# Designing a nanobody against a bacterial HEPN domain-containing protein

Target, a bacterial HEPN domain-containing protein: MRRETQQLLDKAQRAVVAAETLLDHGDADFAAGRAYYAMFYVAEALLHEKDLRSRKHSGVIALFGETFAKTGAMDAKFHRWLLDAFDKRILADYGVEAVLTREDSAQMIAQAREFLDTVRRLLERKA

Starting nanobody, numbered sequentially along its chain: QVQLQESGGGLVQAGGSLRLSCAASGNTDIINIMGWYRQAPGKEREFVAAIDYNGRTYYADSVKGRFTISRDNAKNTVYLQMNSLKPEDTAVYYCASIGLLYWGQGTQVTVSS

Here is the predicted structure of the unmutated complex.
């Protein structure tokens, strides 16, 4: 595992812990934001192992989908979860509604944790 | 590599109805939340409605109760049913893949009094 990959997975772990803490204090919208970034860092970590990158969030999500979800290298649900979290952040920015309820945020945290744990097991087995 | 094509716009009397359609083609695997925005002359583009892959809907306050968004995942098509139209609904309506990845070219809706 490369140094940058390990740093991204460590960032993802810290983001999950931060999201859990924020949700316990009633900050569901901030908790969901941290859960999104956890999933984003995990996707970047996998892409870095293949020397793939993008400067845009949407580009990272698309590359992950093409490289890991479409090929069956990862369960397609992880791409769906990351894409859904990204899109819900954009909806929230427009002030349309309270998309990020306590229940939505808890689900996103659980999804982020599963994604991170799955990728850690995958990459640590190769070591 | 996703193309979005709107249809169903036109001229309608106040109180009338229109149904907009948006067909997605190309690499539709990356389509998730779909929606509609509108832009009236001299104004910024504003959110109208969105629908997620599982059918959960979101509406701007100005259209709640009058507009209904729906989707047909088998056809990769999203619909906007617009009822009780008002002159202030006059705008170019854009279909979008939420996340601002892909936009349609827009369809004109004009509501006369």
């Amino acid at each position: 595992m490369r140094r940058e990959t390990q740093q991204l997975l460590d960032k993802a772990q810290r983001a999950v812990v931060a999201a859990e803490t924020l949700l316990d204090h009633g900050d569901a919208d901030f908790a969901a934001g941290r859960a999104y970034y956890a999933m984003f860092y995990v996707a970047e970590a996998l892409l870095h192992e293949k020397d793939l990158r993008s400067r845009k969030h949407s580009g990272v999500i698309a590359l992950f989908g093409e490289t890991f979800a479409k090929t069956g290298a990862m369960d397609a649900k992880f791409h769906r979860w990351l894409l859904d979290a990204f899109d819900k952040r954009i909806l929230a920015d427009y002030g349309v509604e309270a998309v990020l309820t306590r229940e939505d945020s808890a689900q996103m945290i659980a999804q982020a944790r599963e994604f991170l744990d799955t990728v850690r097991r995958l990459l640590e087995r190769k070591a | 590599q996703v193309q979005l094509q709107e249809s169903g716009g036109g001229l309608v009397q106040a109180g009338g109805s229109l149904r907009l359609s948006c067909a997605a083609s190309g690499n539709t695997d990356i389509i998730n939340i779909m929606g509609w925005y509108r832009q009236a002359p001299g104004k910024e583009r504003e959110f109208v409605a969105a629908i997620d892959y599982n059918g959960r809907t979101y509406y701007a306050d100005s259209v709640k109760g009058r507009f209904t968004i729906s989707r047909d995942n088998a056809k990769n098509t999203v619909y906007l049913q617009m009822n009780s139209l008002k002159p202030e609904d006059t705008a170019v309506y854009y279909c979008a893949s939420i996340g601002l990845l892909y936009w349609g070219q827009g369809t004109q809706v004009t509501v006369s009094s």

All structures here are modelled, and all effects on binding are predicted from them rather than measured.

## CDR2 and its neighbouring loops

Q: What happens with Y58→L + L100→R, in the binder's CDR2 and CDR3?

A: The variant is a poorer predicted binder than the starting design, which remains the parent sequence. Binder Y58 lies against target L91 and V99 in the parent, while binder L100 has no consistent partner. The variant cannot be placed reliably on the target. Losing an aromatic ring from a hydrophobic patch is a plausible cause, but the new charge could also contribute.

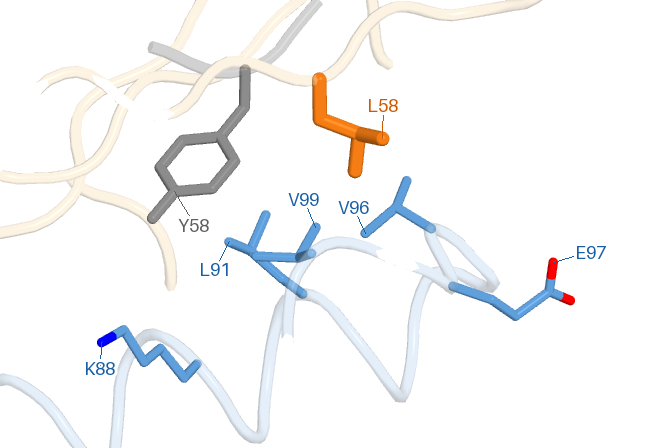
Y58→L near target L91, V96 and V99, with the old side chain gray, the new one orange and the target's residues blue. Here and below, any dashes link polar atoms that lie close in one sampled model; only those that persist from model to model count as bonds in the text.

Q: What about Y59→V, one step further along CDR2?

A: As a predicted binder it is about equal to the parent sequence, which is retained. Neither tyrosine nor valine keeps a contact with the target here, which probably explains the indifference.

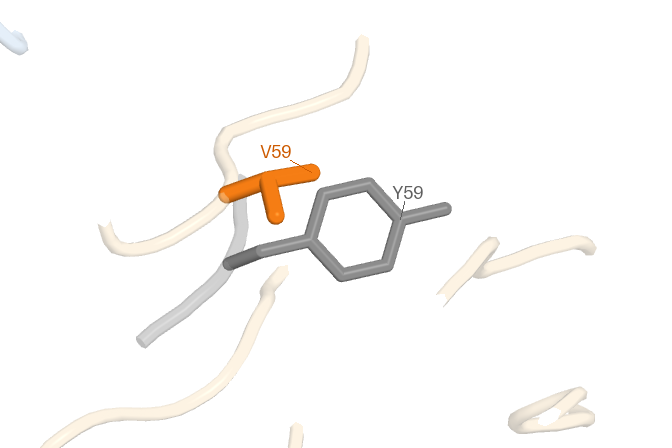
Y59→V, with no target residue near enough to be drawn.

Q: How does the binder fare with N32→H + G99→W, in CDR1 and CDR3?

A: It becomes a poorer predicted binder, and both mutations are dropped. In the parent, binder N32 hydrogen-bonds to target R80 and D87 and touches L83, while binder G99 grazes target F86, D87 and I90. The variant's contacts are uncertain. Larger side chains may crowd this target helix, though neither mutation can be blamed separately.

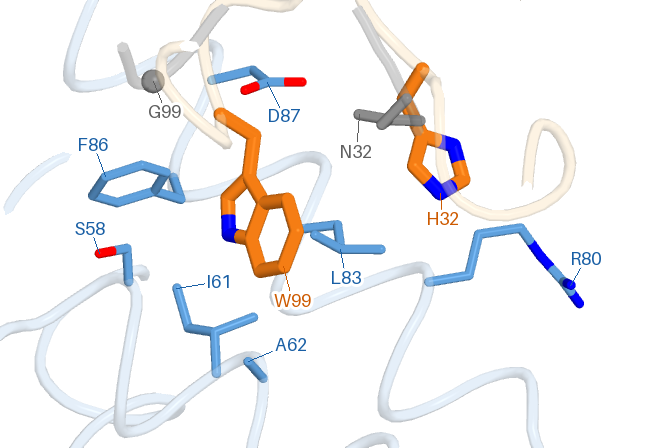
N32→H + G99→W beside target R80, L83, F86 and D87.

Q: What follows from I31→R + R56→Y, in CDR1 and CDR2?

A: The result is a poorer predicted binder, so the parent sequence stands. Binder I31 bonds to target R80 through the backbone, and binder R56 forms a salt bridge with target D104 despite the nearby positive charge of K88. No dependable arrangement emerges for the variant, but tyrosine cannot supply that salt bridge, and an arginine near target R80 might be repelled.

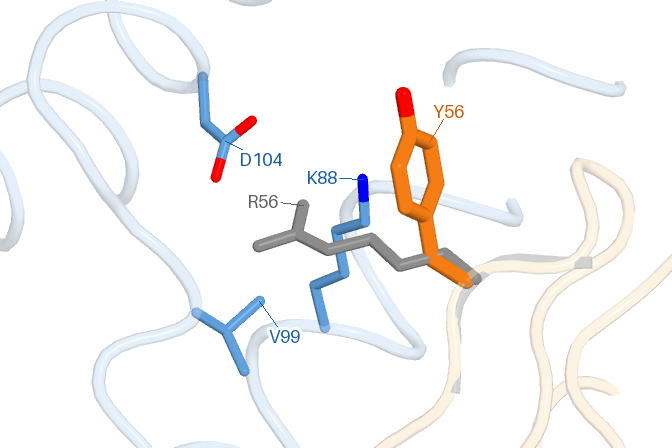
R56→Y near target K88, V99 and D104, with the variant overlaid on the parent's pose.

## CDR1, CDR3 and the target's helices

Q: What does D29→Y do in CDR1?

A: It gives a better predicted binder, which becomes the parent sequence. Binder D29 forms a salt bridge with target K70, whereas the tyrosine rests against K70 and also reaches target G65 and H79. The broader surface covered by the ring appears to be worth more than the charge pair it replaces.

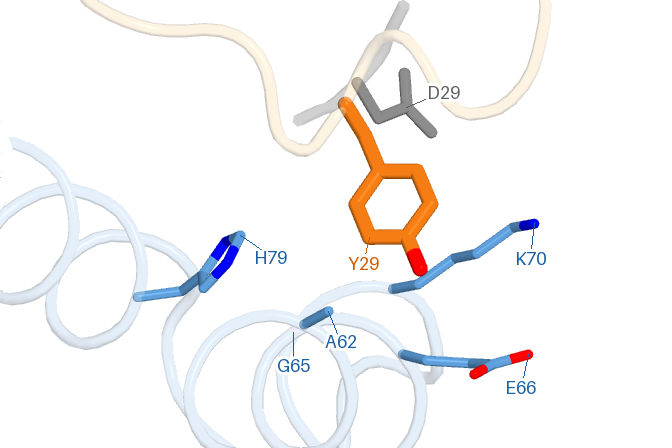
D29→Y among target G65, E66, K70 and H79.

Q: And I31→L + I98→G, in CDR1 and CDR3?

A: This is a far better predicted binder, and both mutations are carried forward. Binder position 31 keeps its backbone hydrogen bond to target R80. At position 98, isoleucine presses against target I90 and L91, while glycine only skims them and D87.

Elsewhere, binder N32 gains a hydrogen bond to target D84, binder I33 meets target K88, and framework R45 gains a backbone hydrogen bond to target Y94. Binder Y58 loses touch with target L91 and V96. Removing bulk may let the nanobody settle differently, although the two mutations are not tested apart.

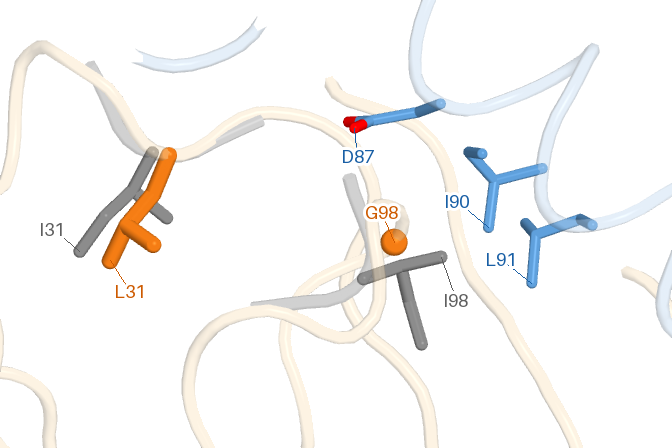
I31→L + I98→G, with target D87, I90 and L91.

## Around target R80 and D87

Q: Where does Y53→E, in CDR2, leave the design?

A: It is a comparable predicted binder, and the parent sequence keeps its tyrosine. The ring's contact with target R80 gives way to a salt bridge, and binder Y29 gains a backbone hydrogen bond to the same arginine. However, binder N32 loses its hydrogen bonds to target R80 and D87, and binder I30 leaves target A62. The gains and losses seem to cancel.

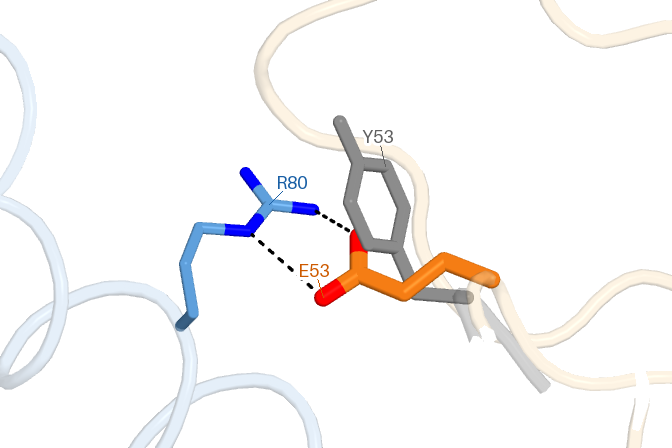
Y53→E next to target R80.

Q: What is the effect of D52→Y + G99→I, in CDR2 and CDR3?

A: The pair makes a far poorer predicted binder and is discarded. In the parent, binder D52 sits near the like charge of target D84, and binder G99 makes a backbone hydrogen bond to target D87. The variant has no reliable placement. Removing the repulsion ought to help, so added bulk is the likelier problem. Both variants that enlarge position 99 fare worse, but each carries another mutation.

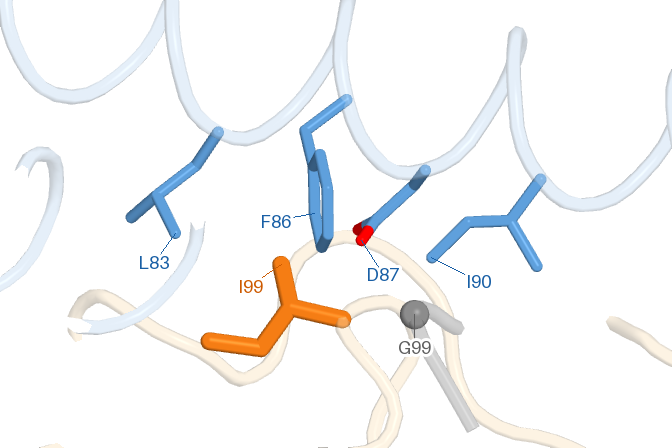
G99→I beside target L83, F86, D87 and I90.

Q: How does I30→N, in CDR1, compare with the parent sequence?

A: It is neither a better nor a poorer predicted binder, and it is not kept. Asparagine preserves the contact with target A62 and adds a hydrogen bond to H79, while binder L101 loses contact with target F86. This position apparently accepts a polar side chain without profiting overall.

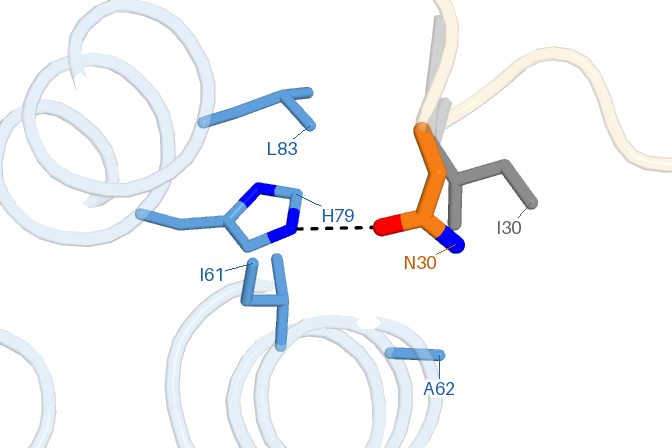
I30→N near target A62, H79 and L83.

Q: What comes of G98→R, in CDR3?

A: A far poorer predicted binder results, so glycine stays. Binder G98 lies just within reach of target D87, I90 and L91. An arginine might seem a natural partner for that aspartate, yet the modelled complex becomes uncertain. There is probably too little room for a long, charged side chain.

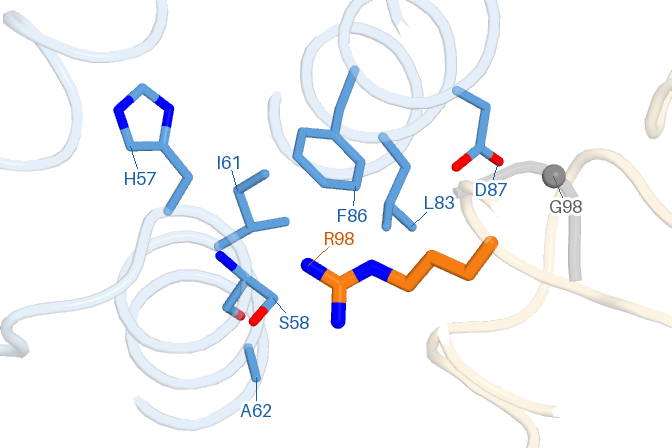
G98→R overlaid on the parent's pose, with target S58, L83, F86 and D87.

## CDR2 and the target loop from V96 to V99

Q: What happens when I30→L + D52→S + Y53→E + Y58→W are combined across CDR1 and CDR2?

A: Together they make a better predicted binder, which takes over as the parent sequence. Binder L30 still touches target A62, binder S52 removes the like charge near target D84, and binder E53 forms a salt bridge with target R80. Where binder Y58 touches target A98 and V99, tryptophan spreads across K88, V96 and V99 and hydrogen-bonds to the backbone of A98.

Binder Y29 also gains hydrogen bonds to target E66 and R80, while binder N32 loses those to target R80, D84 and D87. The larger ring and the relief of repulsion are plausible contributors, but no single mutation can take the credit.

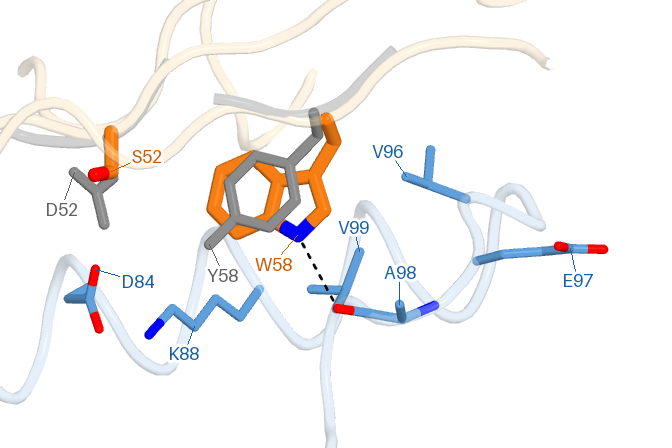
D52→S + Y58→W, with target D84, K88, V96, A98 and V99.

Q: What about L31→I + I33→M + E53→Y + W58→Y, in the same two loops?

A: This variant is a far poorer predicted binder and is set aside. Binder position 31 loses its backbone hydrogen bond to target R80, and position 53 trades its salt bridge for simple contact. Binder Y58 retains only target V99, whereas binder M33 keeps the isoleucine's partners, target D87, K88 and L91.

New contacts from binder N32 and F47 come with further losses at binder Y29, R56 and L101. The cost probably comes from loosening the hold on both target R80 and the loop around A98.

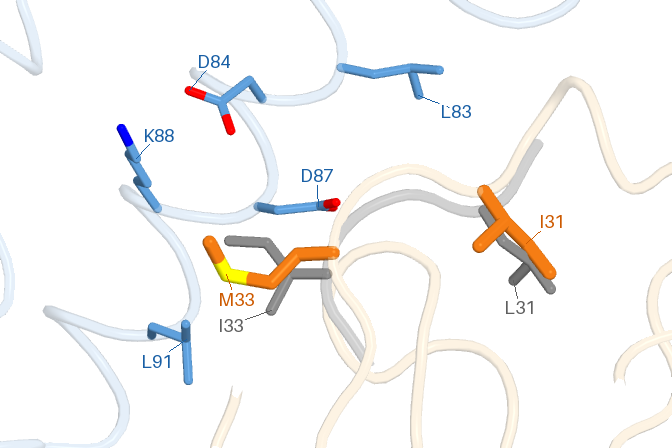
L31→I + I33→M near target D84, D87, K88 and L91.

Q: What does W58→L do by itself in CDR2?

A: It yields a far poorer predicted binder, and the parent sequence is unchanged. Binder W58 spans target K88, V96 and V99 and bonds to the A98 backbone, but with leucine the nanobody finds no convincing position. This single mutation shows that position 58 matters to the prediction, probably because leucine offers neither a broad ring nor a side-chain hydrogen bond donor.

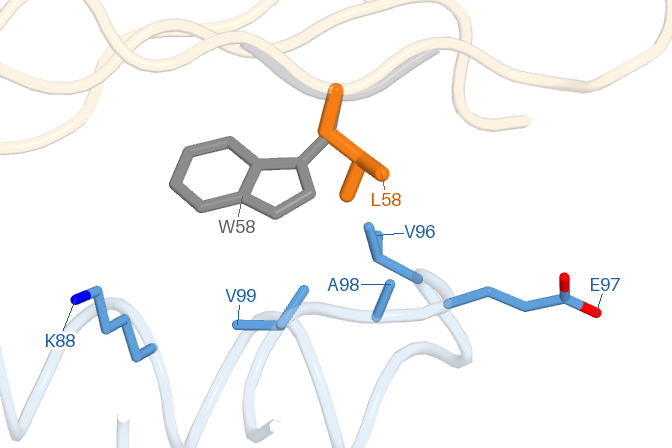
W58→L overlaid on the parent's pose, beside target K88, V96, A98 and V99.

## The helical face opposite CDR1 and CDR3

Q: How does Y29→A + L30→G + G98→K + L100→R fare, across CDR1 and CDR3?

A: It is a far poorer predicted binder, and none of it is retained. In the parent, binder Y29 engages target E66, K70, H79 and R80, and binder L30 meets target A62. Binder G98 brushes the helix around target D87, and binder L100 now lies against target I90 and Y94. The variant's geometry is unresolved. Stripping surface from CDR1 could hurt, as could placing long, charged side chains beside hydrophobic ones.

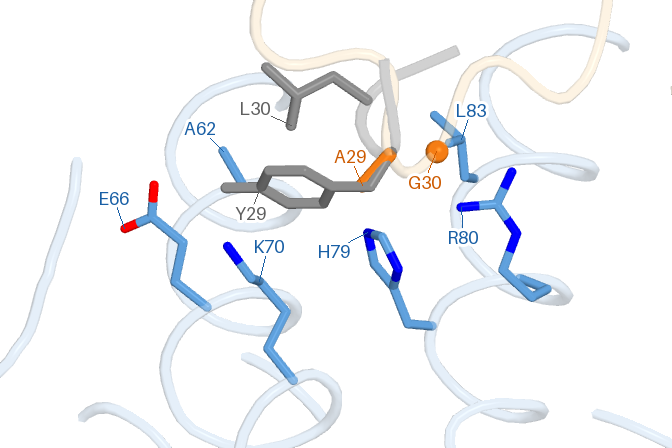
Y29→A + L30→G overlaid on the parent's pose, with target A62, E66, K70 and H79.

Q: And L30→V + N32→D, both in CDR1?

A: These make a far poorer predicted binder, so the parent sequence stands. Binder L30 touches target A62, and binder N32 sits against target L83 and D84. The new contacts cannot be assigned with confidence. Aspartate would bring a negative charge close to target D84 and D87, which suggests repulsion, though the shorter valine may contribute.

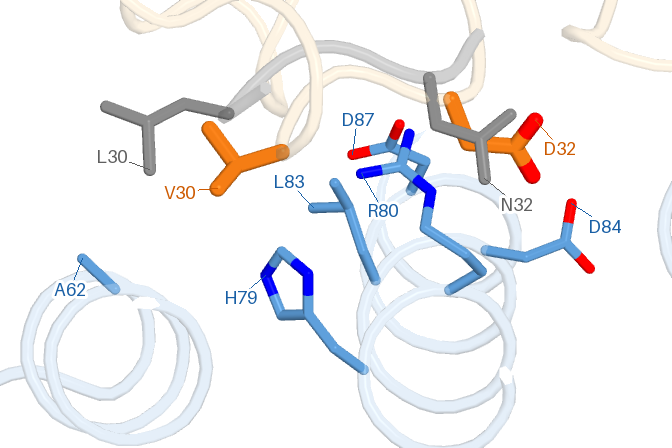
L30→V + N32→D overlaid on the parent's pose, near target A62, L83, D84 and D87.

Q: What does G98→R do in the CDR3 of the present parent sequence?

A: Again it produces a far poorer predicted binder and is rejected. In place of glycine's light contact with target D87, I90 and L91, arginine reaches S58 and L83 and hydrogen-bonds to the S58 backbone. Binder N32, F47 and A50 gain contacts too, but binder R45 loses its bond to target Y94, and binder L101 leaves target F86. The contacts alone do not explain so large a drop, though accommodating arginine may disturb the overall fit.

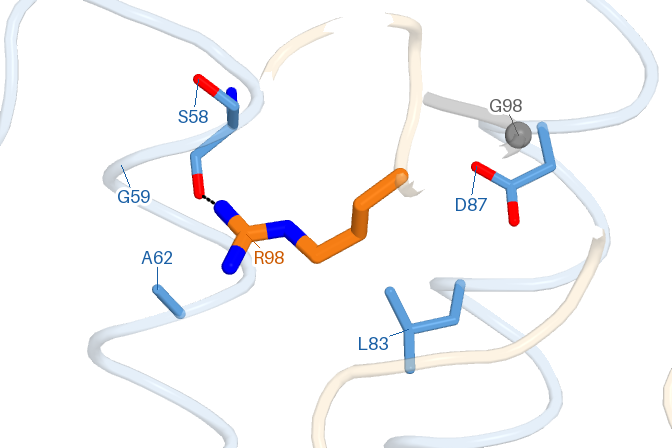
G98→R with the parent overlaid on the variant's pose, showing target S58, L83 and D87.

## The whole interface

The best design carries D29→Y + I30→L + I31→L + D52→S + Y53→E + Y58→W + I98→G. It is a far better predicted binder than the starting nanobody, and its interface is modelled with confidence.

Final sequence: QVQLQESGGGLVQAGGSLRLSCAASGNTYLLNIMGWYRQAPGKEREFVAAISENGRTWYADSVKGRFTISRDNAKNTVYLQMNSLKPEDTAVYYCASGGLLYWGQGTQVTVSS

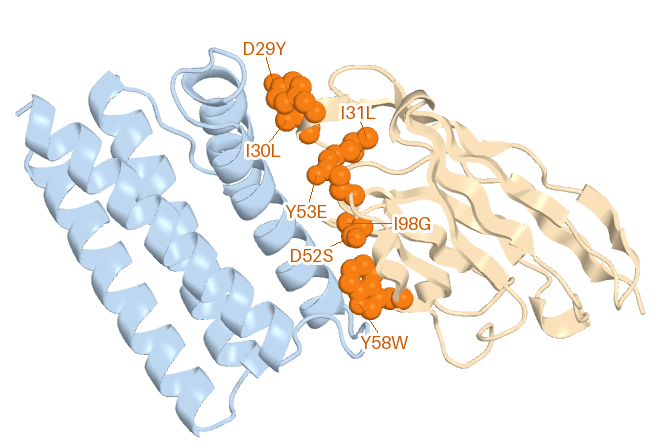
The final complex, with the target pale blue, the binder pale orange and the side chains that differ from the start as orange spheres.

The predictions favor large aromatic side chains at two binder positions: tyrosine at 29, against target E66, K70 and H79, and tryptophan at 58, against target K88 and the loop from V96 to V99. Hydrophobic binder residues I33, L100 and L101 cover target L91, I90 and F86, while framework Y37 and F47 meet target Y94. Binder E53 and R56 complement the charges of target R80 and D104, although the glutamate alone brings no predicted gain.

Beside target D87, the predictions favor glycine at binder position 98 and, less certainly, at 99. Evidence from combined mutations also points to small, neutral residues at binder positions 32 and 52, near target D84. They argue most clearly against arginine at binder position 98 and leucine at 58, and more tentatively against bulk at 99 or a negative charge at 32.